The starting design was a 124-residue nanobody directed against a CHRD domain-containing protein from Gemmatimonadota.

Target sequence: MTLSRRSARAAGTLLLLASASLTACDDETTAPAPERYVLALTGAAERPNAVVTNASGSAVLTVLGKDSIEYLMYVANGDSITASHIHAADANSSGPIMVFTFGGPVIGRVDGVFRYGYITRGGTFSGAFTFDSVLTRMRAGTAYLNVHSRKYAPGELRGQIVR

Starting nanobody sequence: QVKLEESGGGLVQAGGSLRLSCAASERSLDRYAVAWFRQAPGAEREFVAVIIGISGITYYADSVKGRFTISRDNAKVTVYLQMNNLKREDTAVYFCAVARALDLANDPEQYDYWGQGTQVTVSS

Co-folded model of the target and the binder:
């Protein structure tokens, strides 16, 4: 029996993991945990220069089969949001847009769920990027989610997509 | 087209509880945002709560946080609103609504399909 629990966060090497079990039933087949990325969106993560802002956010991306990625984005204290995208770069640099998560029109104010939608294999991608490019980079930690605003056109809130 | 049917409304005393249900004609609701809105007489529709997509993440209006809980039963293709510690100002017609994508979850214009509503009346 496998549990994802709020078990003790002890730092000890061998202390870990109280396991508890029952014997016999070998039908332990459960659906695997979904491939999911949870990230904070902050001005401090912007590159090459961090952005000082009162806005913040978070996102959840869930890979669904081979053909889509569900995304959910929260923004607190958002003002004049113009776009959001997934970009190709490591955490220390900026890179090109791979795909839009929001393309406008400008949203004047956000405090809550900013965006919910899907990236699909049949969708539209920037340049030579494809659904597989996006997925490969998400898995490699070389993609980031970015929210752009009128005040910070190059980006206001950023989060690297890592597990 | 998604058909939605709310139930579970009624008359309840302040401090009491009700559980609303929103049953859908779809095979699944886990690829939708499913929200509850409410409308008091003479008022605009007001966002109450939403449960979103495969992750099932929830978001609540400030006026109901801590008192209301939205949940989803994927097998029954039904979303619930558990309403506890009801107040007179919670009196309204409650609607469920669904969207496949949203720009702002609290904007009723973002929702594509709506139920007919169920009345909740909280007596003092």
């Amino acid at each position: 029996m496998t549990l994802s629990r709020r078990s003790a966060r002890a730092a000890g090497t061998l202390l870990l993991l109280a396991s508890a079990s029952l014997t016999a039933c070998d039908d332990e087949t459960t659906a695997p945990a979904p491939e999911r990325y949870v990230l904070a969106l902050t001005g401090a993560a912007e590159r090459p220069n961090a952005v000082v802002t009162n806005a913040s956010g978070s996102a959840v991306l869930t890979v669904l089969g081979k053909d889509s990625i569900e995304y959910l984005m929260y923004v607190a204290n958002g003002d004049s949001i113009t776009a959001s995208h997934i970009h190709a770069a490591d955490a220390n640099s900026s890179g090109p847009i791979m795909v839009f998560t929001f393309g406008g029109p400008v949203i004047g104010r956000v405090d809550g769920v900013f965006r919910y939608g899907y990236i699909t294999r049949g969708g539209t991608f920037s340049g030579a990027f494809t659904f597989d490019s996006v997925l490969t980079r998400m898995r490699a930690g070389t993609a980031y989610l970015n929210v752009h605003s009128r005040k910070y056109a190059p980006g206001e809130l950023r989060g690297q997509i890592v597990r | 087209q998604v058909k939605l049917e709310e139930s579970g409304g009624g008359l309840v005393q302040a401090g009491g509880s009700l559980r609303l249900s929103c049953a859908a004609s779809e095979r699944s609701l886990d690829r939708y945002a499913v929200a509850w809105f409410r409308q008091a007489p003479g008022a605009e529709r007001e966002f109450v709560a939403v449960i979103i997509g495969i992750s099932g993440i929830t978001y609540y209006a400030d006026s109901v946080k801590g008192r209301f809980t939205i949940s989803r039963d994927n097998a029954k293709v039904t979303v619930y609103l558990q309403m506890n510690n009801l107040k007179r100002e919670d009196t309204a017609v409650y609607f469920c609504a669904v969207a496949r994508a949203l720009d702002l979850a609290n904007d009723p214009e973002q929702y594509d399909y709506w139920g007919q509503g169920t009345q909740v009346t909280v007596s003092s």

All structures and outcomes described here came from structure prediction and may not reflect real binding. Residues are numbered sequentially along each chain, not by an antibody scheme, and belong to the binder unless identified as the target's.

The nanobody lay across a group of target strands and their adjoining loops. In CDR1, R31 rested against target L64 and Y118, while the backbones of R31 and Y32 hydrogen-bonded to target Y116. In CDR2, I52, I54, I57 and Y59 covered a largely nonpolar surface that included target V60, L64, L72, Y74 and V113. CDR3 formed main-chain hydrogen bonds from L102 and A105 to target Y116 and V113, respectively, and D103 made a salt bridge with target R115. Each trial was built on and compared with the best design so far, termed the incumbent.

Trial 1 combined I52L and R100I, and predicted recognition of the target was far poorer than in the incumbent. I52 had nestled against target L72, V113 and Y116, whereas R100 in CDR3 only grazed the target. The variant could not be placed reliably, so the effects of reshaping one side chain and removing the other's charge could not be separated.

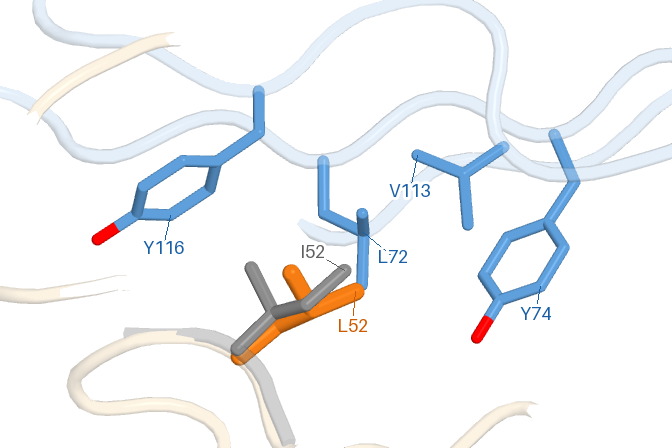
I52L is shown with target L72, Y74, V113 and Y116, with the old side chain gray, the new one orange and target residues blue. The close-ups each come from a single predicted structure, whose polar contacts are dashed; the text goes by what most predictions agree on, which may be fewer bonds.

In trial 2, the G53S, A101S, A105E, E109K variant was predicted to bind far worse, and no dependable complex emerged. G53 and A101 had lain at the fringe of target Y116, and E109 had no lasting contact. A105E put a charge beside nonpolar target V113, a plausible but unisolated cost.

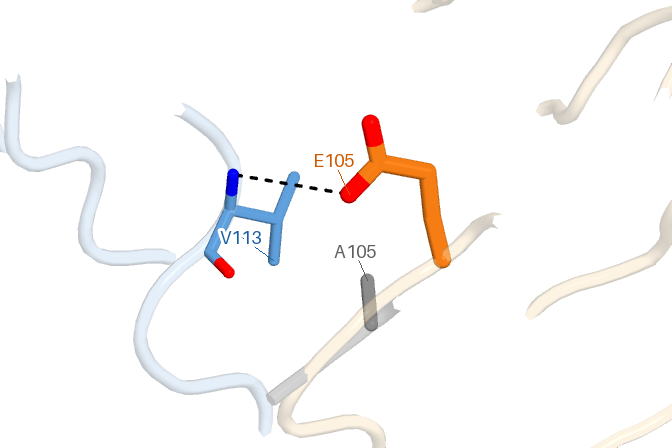
A105E is shown with target V113.

In trial 3, once Y32F, I54P, I57V and T58L were made, the modelled grip was far looser. Proline lacks an amide hydrogen, and P54 lost the backbone bond to target E70, retaining only contact with target L64. The shorter V57 no longer reached target V60. Both CDR1 bonds to target Y116 disappeared, and a new bond from S55 to target E70 evidently did not compensate. Position 58 stayed clear of the target.

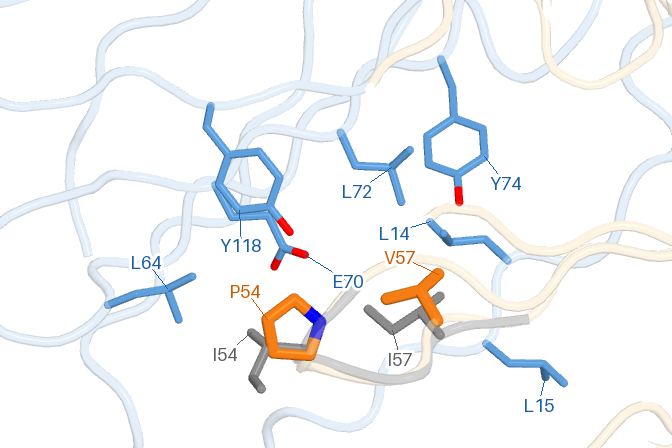
I54P and I57V are shown near target L64, E70, L72 and Y74, with the old binder laid onto the new pose.

Under S55L and D103E in trial 4, predicted affinity moved downward. L55 leaned on target R36, and E103 preserved the salt bridge to target R115. However, I57 left target V60 and A105 lost its main-chain bond to target V113, suggesting that the longer side chains displaced their neighbours.

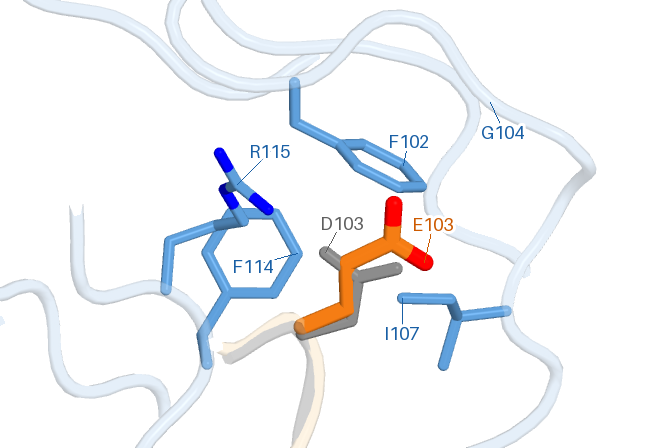
D103E is shown with target F102, I107, F114 and R115.

For G53I in trial 5, the computed call was far worse, with no credible binding position. This CDR2 glycine had sat close to target E70 and Y116. The site probably lacked room for a branched side chain or required a backbone conformation that favors glycine.

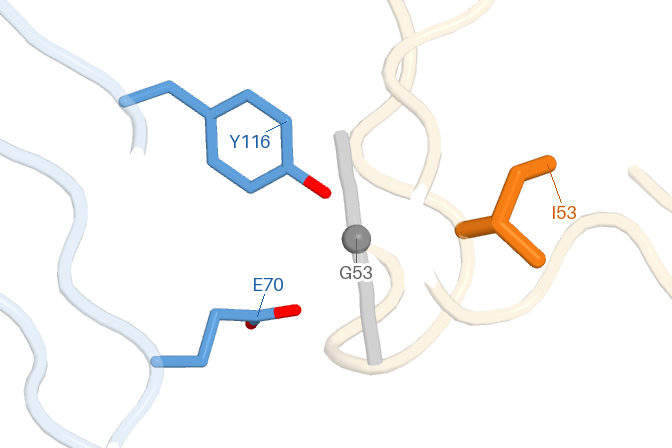
G53I is shown with target E70 and Y116, with the variant laid onto the earlier design's pose.

In the S55M variant of trial 6, predicted recognition was poorer than in the incumbent. Serine had only brushed the target, whereas methionine settled against target R36, the binder shifted, and I57 lost target V60. Leucine had produced the same exchange of contacts, which suggested that reaching toward target R36 came at the expense of I57.

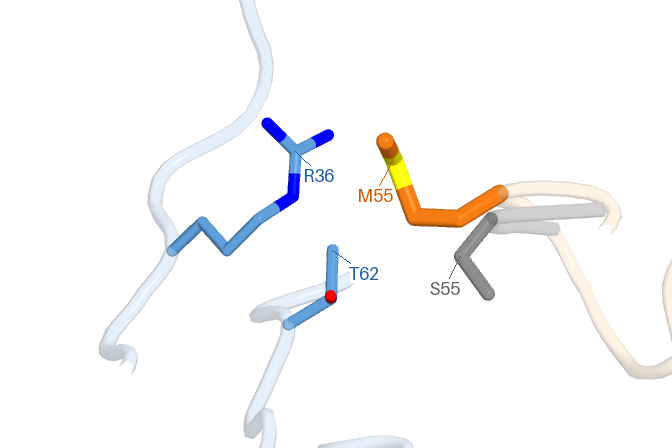
S55M is shown with target R36 and T62, with the old binder laid onto the new pose.

In trial 7, the R31Y variant was expected to bind far worse. Tyrosine retained target Y118 but not L64, and the backbones at positions 31 and 32 lost their bonds to target Y116. I54 also withdrew from target T62 and E70. A rigid ring apparently could not follow the path of the flexible arginine.

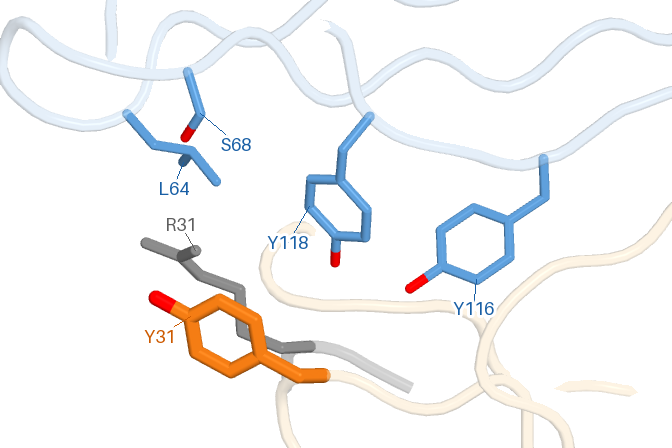
R31Y is shown with target L64, S68, Y116 and Y118.

In trial 8, once D30E, A33V, I57R and Y59G were introduced, the predicted grip was far looser and the placement uncertain. I57R brought a charge to target V60 and L72, and Y59G removed the ring that had covered target Y74, G112 and V113. Either could have been costly, as could added bulk at A33 against target Y116. D30 had been peripheral.

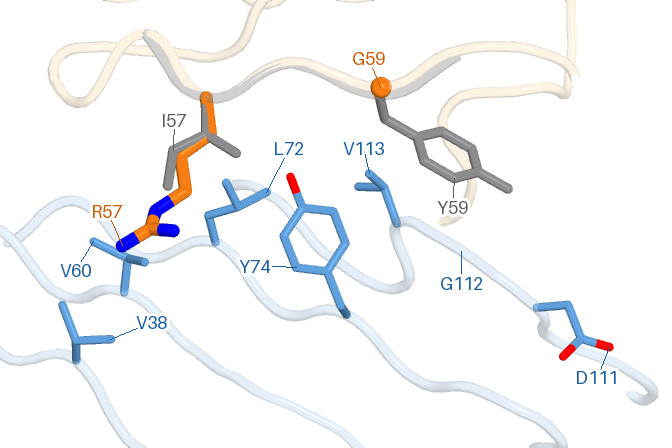
I57R and Y59G are shown with target V60, L72, Y74 and V113, with the variant laid onto the earlier design's pose.

Under A101S and L102V in trial 9, predicted affinity stayed about level, and neither mutation was retained. Position 101 remained marginal. V102 no longer packed against target Y116 but kept its backbone bonds to target R115 and Y116, implying that the main chain mattered more here than the side chain.

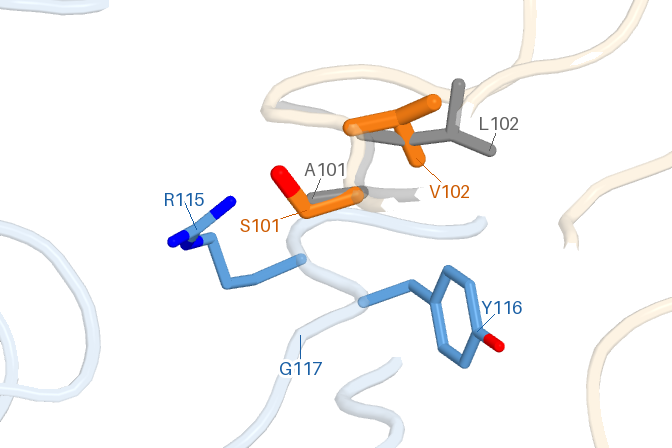
L102V and A101S are shown with target R115, Y116 and G117.

For I57L with L104W in trial 10, the computed call was far worse. L57 preserved the contacts with target V60 and L72. Tryptophan at 104 left target I107 and spread over target V110, D111 and G112, while R31, Y32 and I54 each lost contacts. The large ring may have tilted the binder.

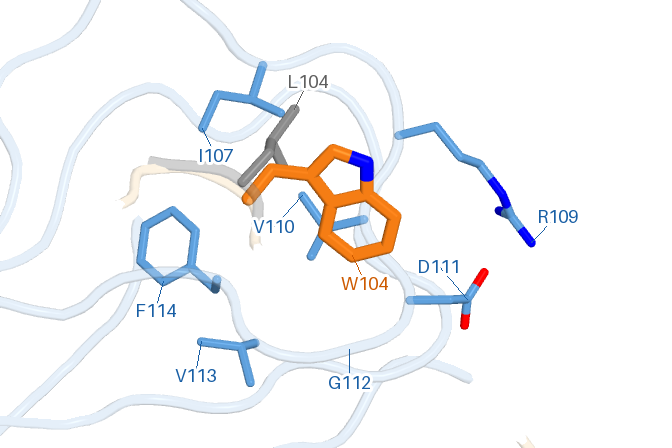
L104W is shown with target I107, V110, D111 and G112.

In the I54V, A105N variant of trial 11, modelled recognition was poorer. V54 kept its backbone bond to target E70 but fell short of target T62. N105 bonded to target V113 through its side chain in place of its main chain, and L102 lost its bond to target R115. The mutations may thus have loosened both loops.

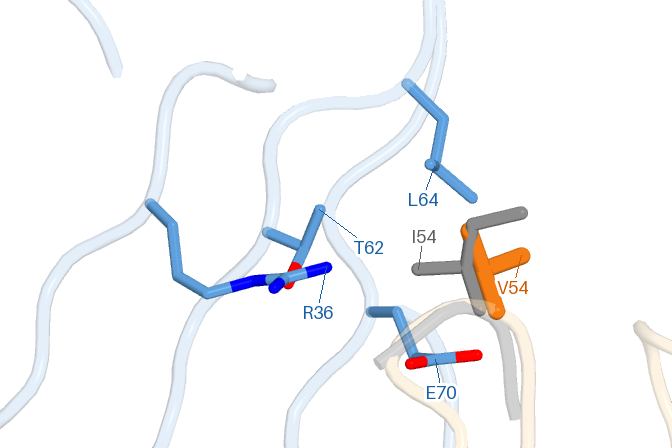
I54V is shown with target R36, T62, L64 and E70.

In trial 12, the D103N variant was predicted to bind better, and it became the incumbent. Asparagine still lay against target F102 and exchanged the salt bridge with target R115 for a hydrogen bond. A neutral amide is cheaper to shield from water than a carboxylate, which may have suited this site beside an aromatic ring.

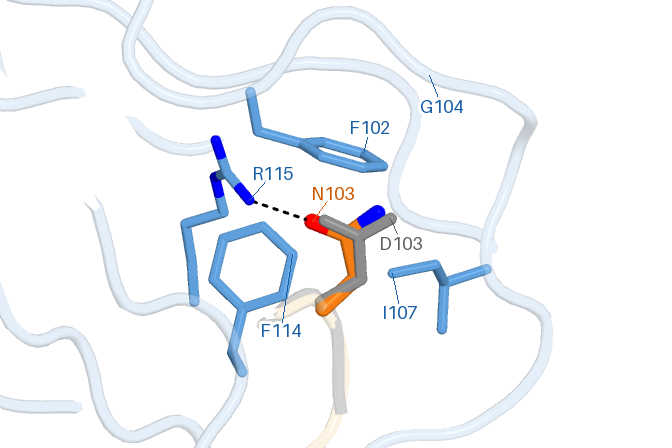
D103N is shown with target F102, I107, F114 and R115.

In trial 13, once L104F and A105N were made, the expected grip was far looser. F104 touched target I107 and V110 as leucine had, but N105 made no hydrogen bond to target V113. L102 again lost its bond to target R115, as in the earlier A105N variant, hinting that asparagine disturbed the alignment of CDR3.

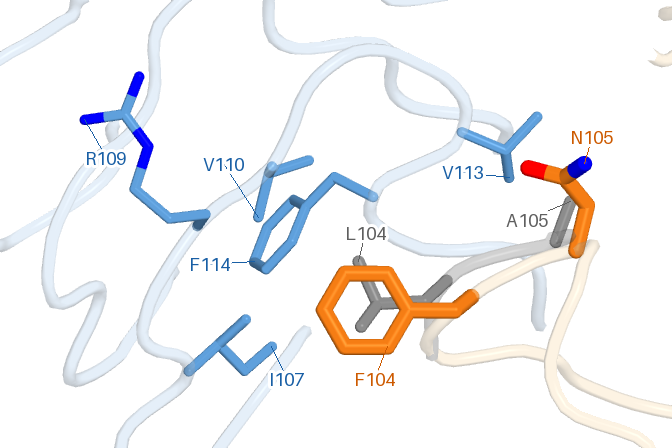
L104F and A105N are shown with target I107, V110, V113 and F114.

Under R31M in trial 14, predicted affinity moved downward. Methionine maintained contact with target L64 and Y118 and the backbone bond to target Y116, but lost a backbone bond that R31 made to target Y118 in the incumbent. A flexible nonpolar chain seemed only a partial substitute for arginine.

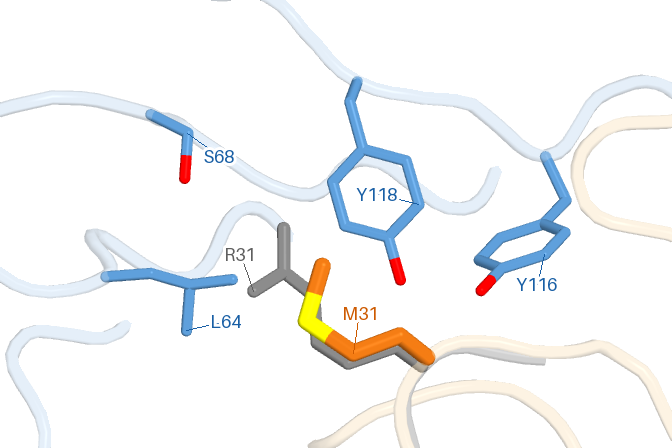
R31M is shown with target L64, S68, Y116 and Y118.

For I52F with L104G in trial 15, the computed call was better, and both mutations were carried forward. F52 presented a broader, aromatic surface to the same target residues, L72, V113 and Y116. G104 gave up contact with target I107 and V110 but gained a main-chain bond to target F114, perhaps because CDR3 could approach more closely. CDR1 lost its backbone bonds to target Y116 and Y118, while R31 gained a salt bridge to target D67 and a hydrogen bond to target S68. The S55 backbone also engaged target E70. Neither mutation was tested alone.

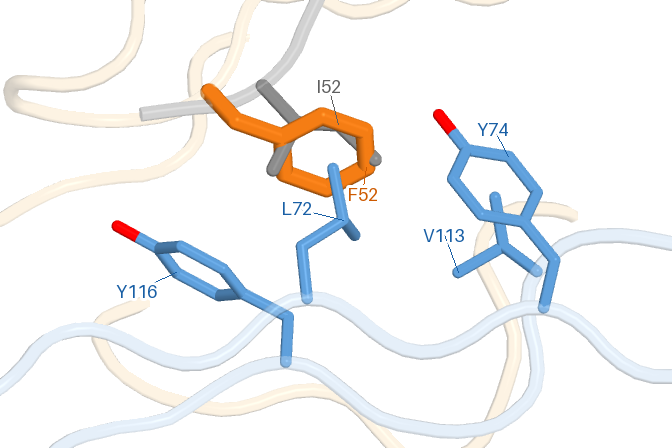
I52F is shown with target L72, Y74, V113 and Y116.

In the I51Y, F52I, G53Y, G56Y variant of trial 16, predicted recognition was far poorer, and no reliable complex formed. I51 and G56 had made no persistent contact, but the G53 backbone had bonded to target Y116. Tyrosine at 53 was a likely cause, given the G53I result, although the loss of the F52 ring and crowding within CDR2 may have contributed.

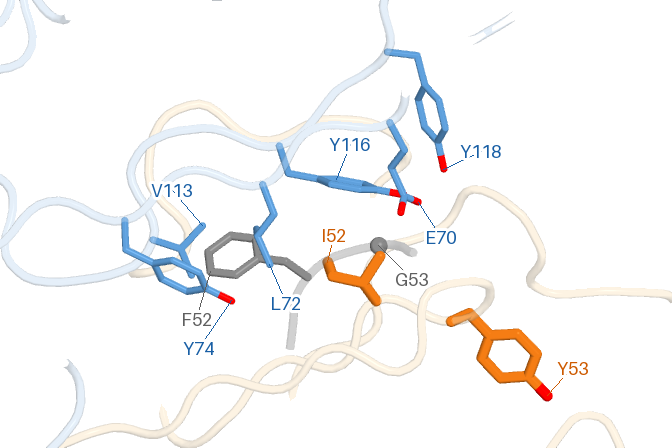
F52I and G53Y are shown with target E70, L72, V113 and Y116.

In trial 17, the Y32K, S55R, I57Q, L102Q variant was expected to bind far worse and could not be positioned with confidence. Y32 had been marginal, and S55 had hydrogen-bonded to target E70. Glutamine replaced nonpolar side chains facing target V60, L72 and Y116, a probable mismatch, but no single cause could be assigned.

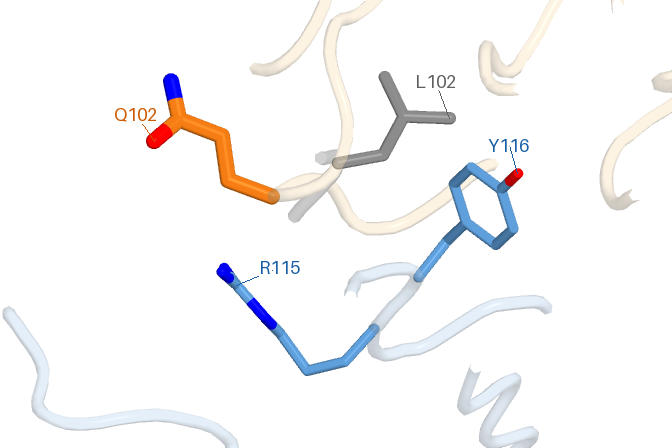
L102Q is shown with target R115 and Y116.

In trial 18, once D30S, S55I, A101S and P108V were made, the predicted grip was tighter, and all were retained. I55 lost the serine hydroxyl's bond to target E70 but fitted against target V60, E70, Y71 and L72, with backbone bonds to target R36 and E70. Unlike leucine and methionine, it left I57 on target V60, possibly owing to its branching near the backbone or to the intervening mutations. R31 exchanged target D67 and S68 for a backbone bond to target Y118, which R100 now also contacted, and I54 left target T62. Positions 30, 101 and 108 made little or no contact, so I55 was the likeliest contributor, though it was not isolated.

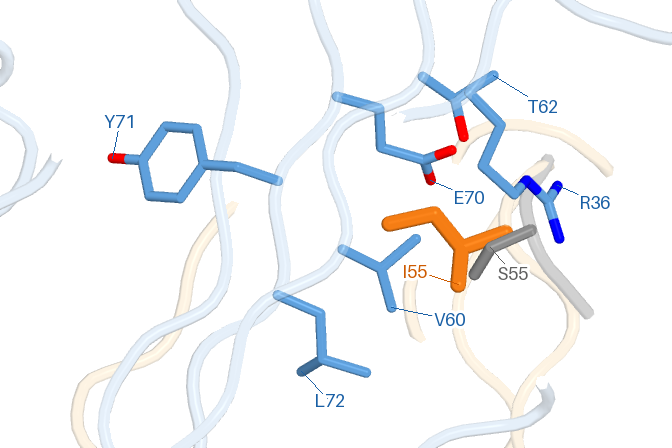
S55I is shown with target R36, V60, E70, Y71 and L72.

This variant was the best overall and was predicted to bind far better than the starting design, with a confidently modelled interface. It carried D30S, I52F, S55I, A101S, D103N, L104G and P108V.

Final nanobody sequence: QVKLEESGGGLVQAGGSLRLSCAASERSLSRYAVAWFRQAPGAEREFVAVIFGIIGITYYADSVKGRFTISRDNAKVTVYLQMNNLKREDTAVYFCAVARSLNGANDVEQYDYWGQGTQVTVSS

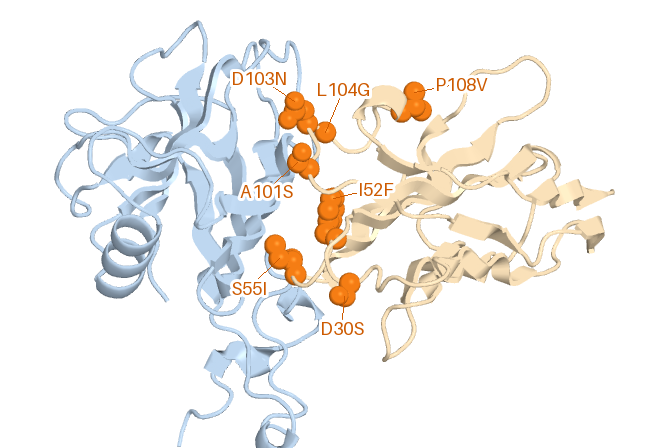
The whole final complex is shown with the target pale blue, the binder pale orange and side chains that differ from the start as orange spheres.

Overall, the predictions favored a nonpolar CDR2 face over target V60, L64, L72, Y74, V113 and Y116, built from aromatic F52 and Y59 and isoleucines at 54, 55 and 57, with backbone bonds to target R36 and E70. In CDR3 they favored main-chain pairing with target F114 and Y116, a neutral amide at 103 beside target F102 and R115, and small residues at 104 and 105. Arginine was preferred at 31, against target L64 and Y118, and glycine at 53. Isolated mutations argued against isoleucine at 53, methionine at 55, and tyrosine or methionine at 31. Less certainly, because other mutations accompanied them, the predictions also disfavored proline at 54, polar residues at 57, removal of the Y59 ring, aromatics at 104 and larger polar residues at 105.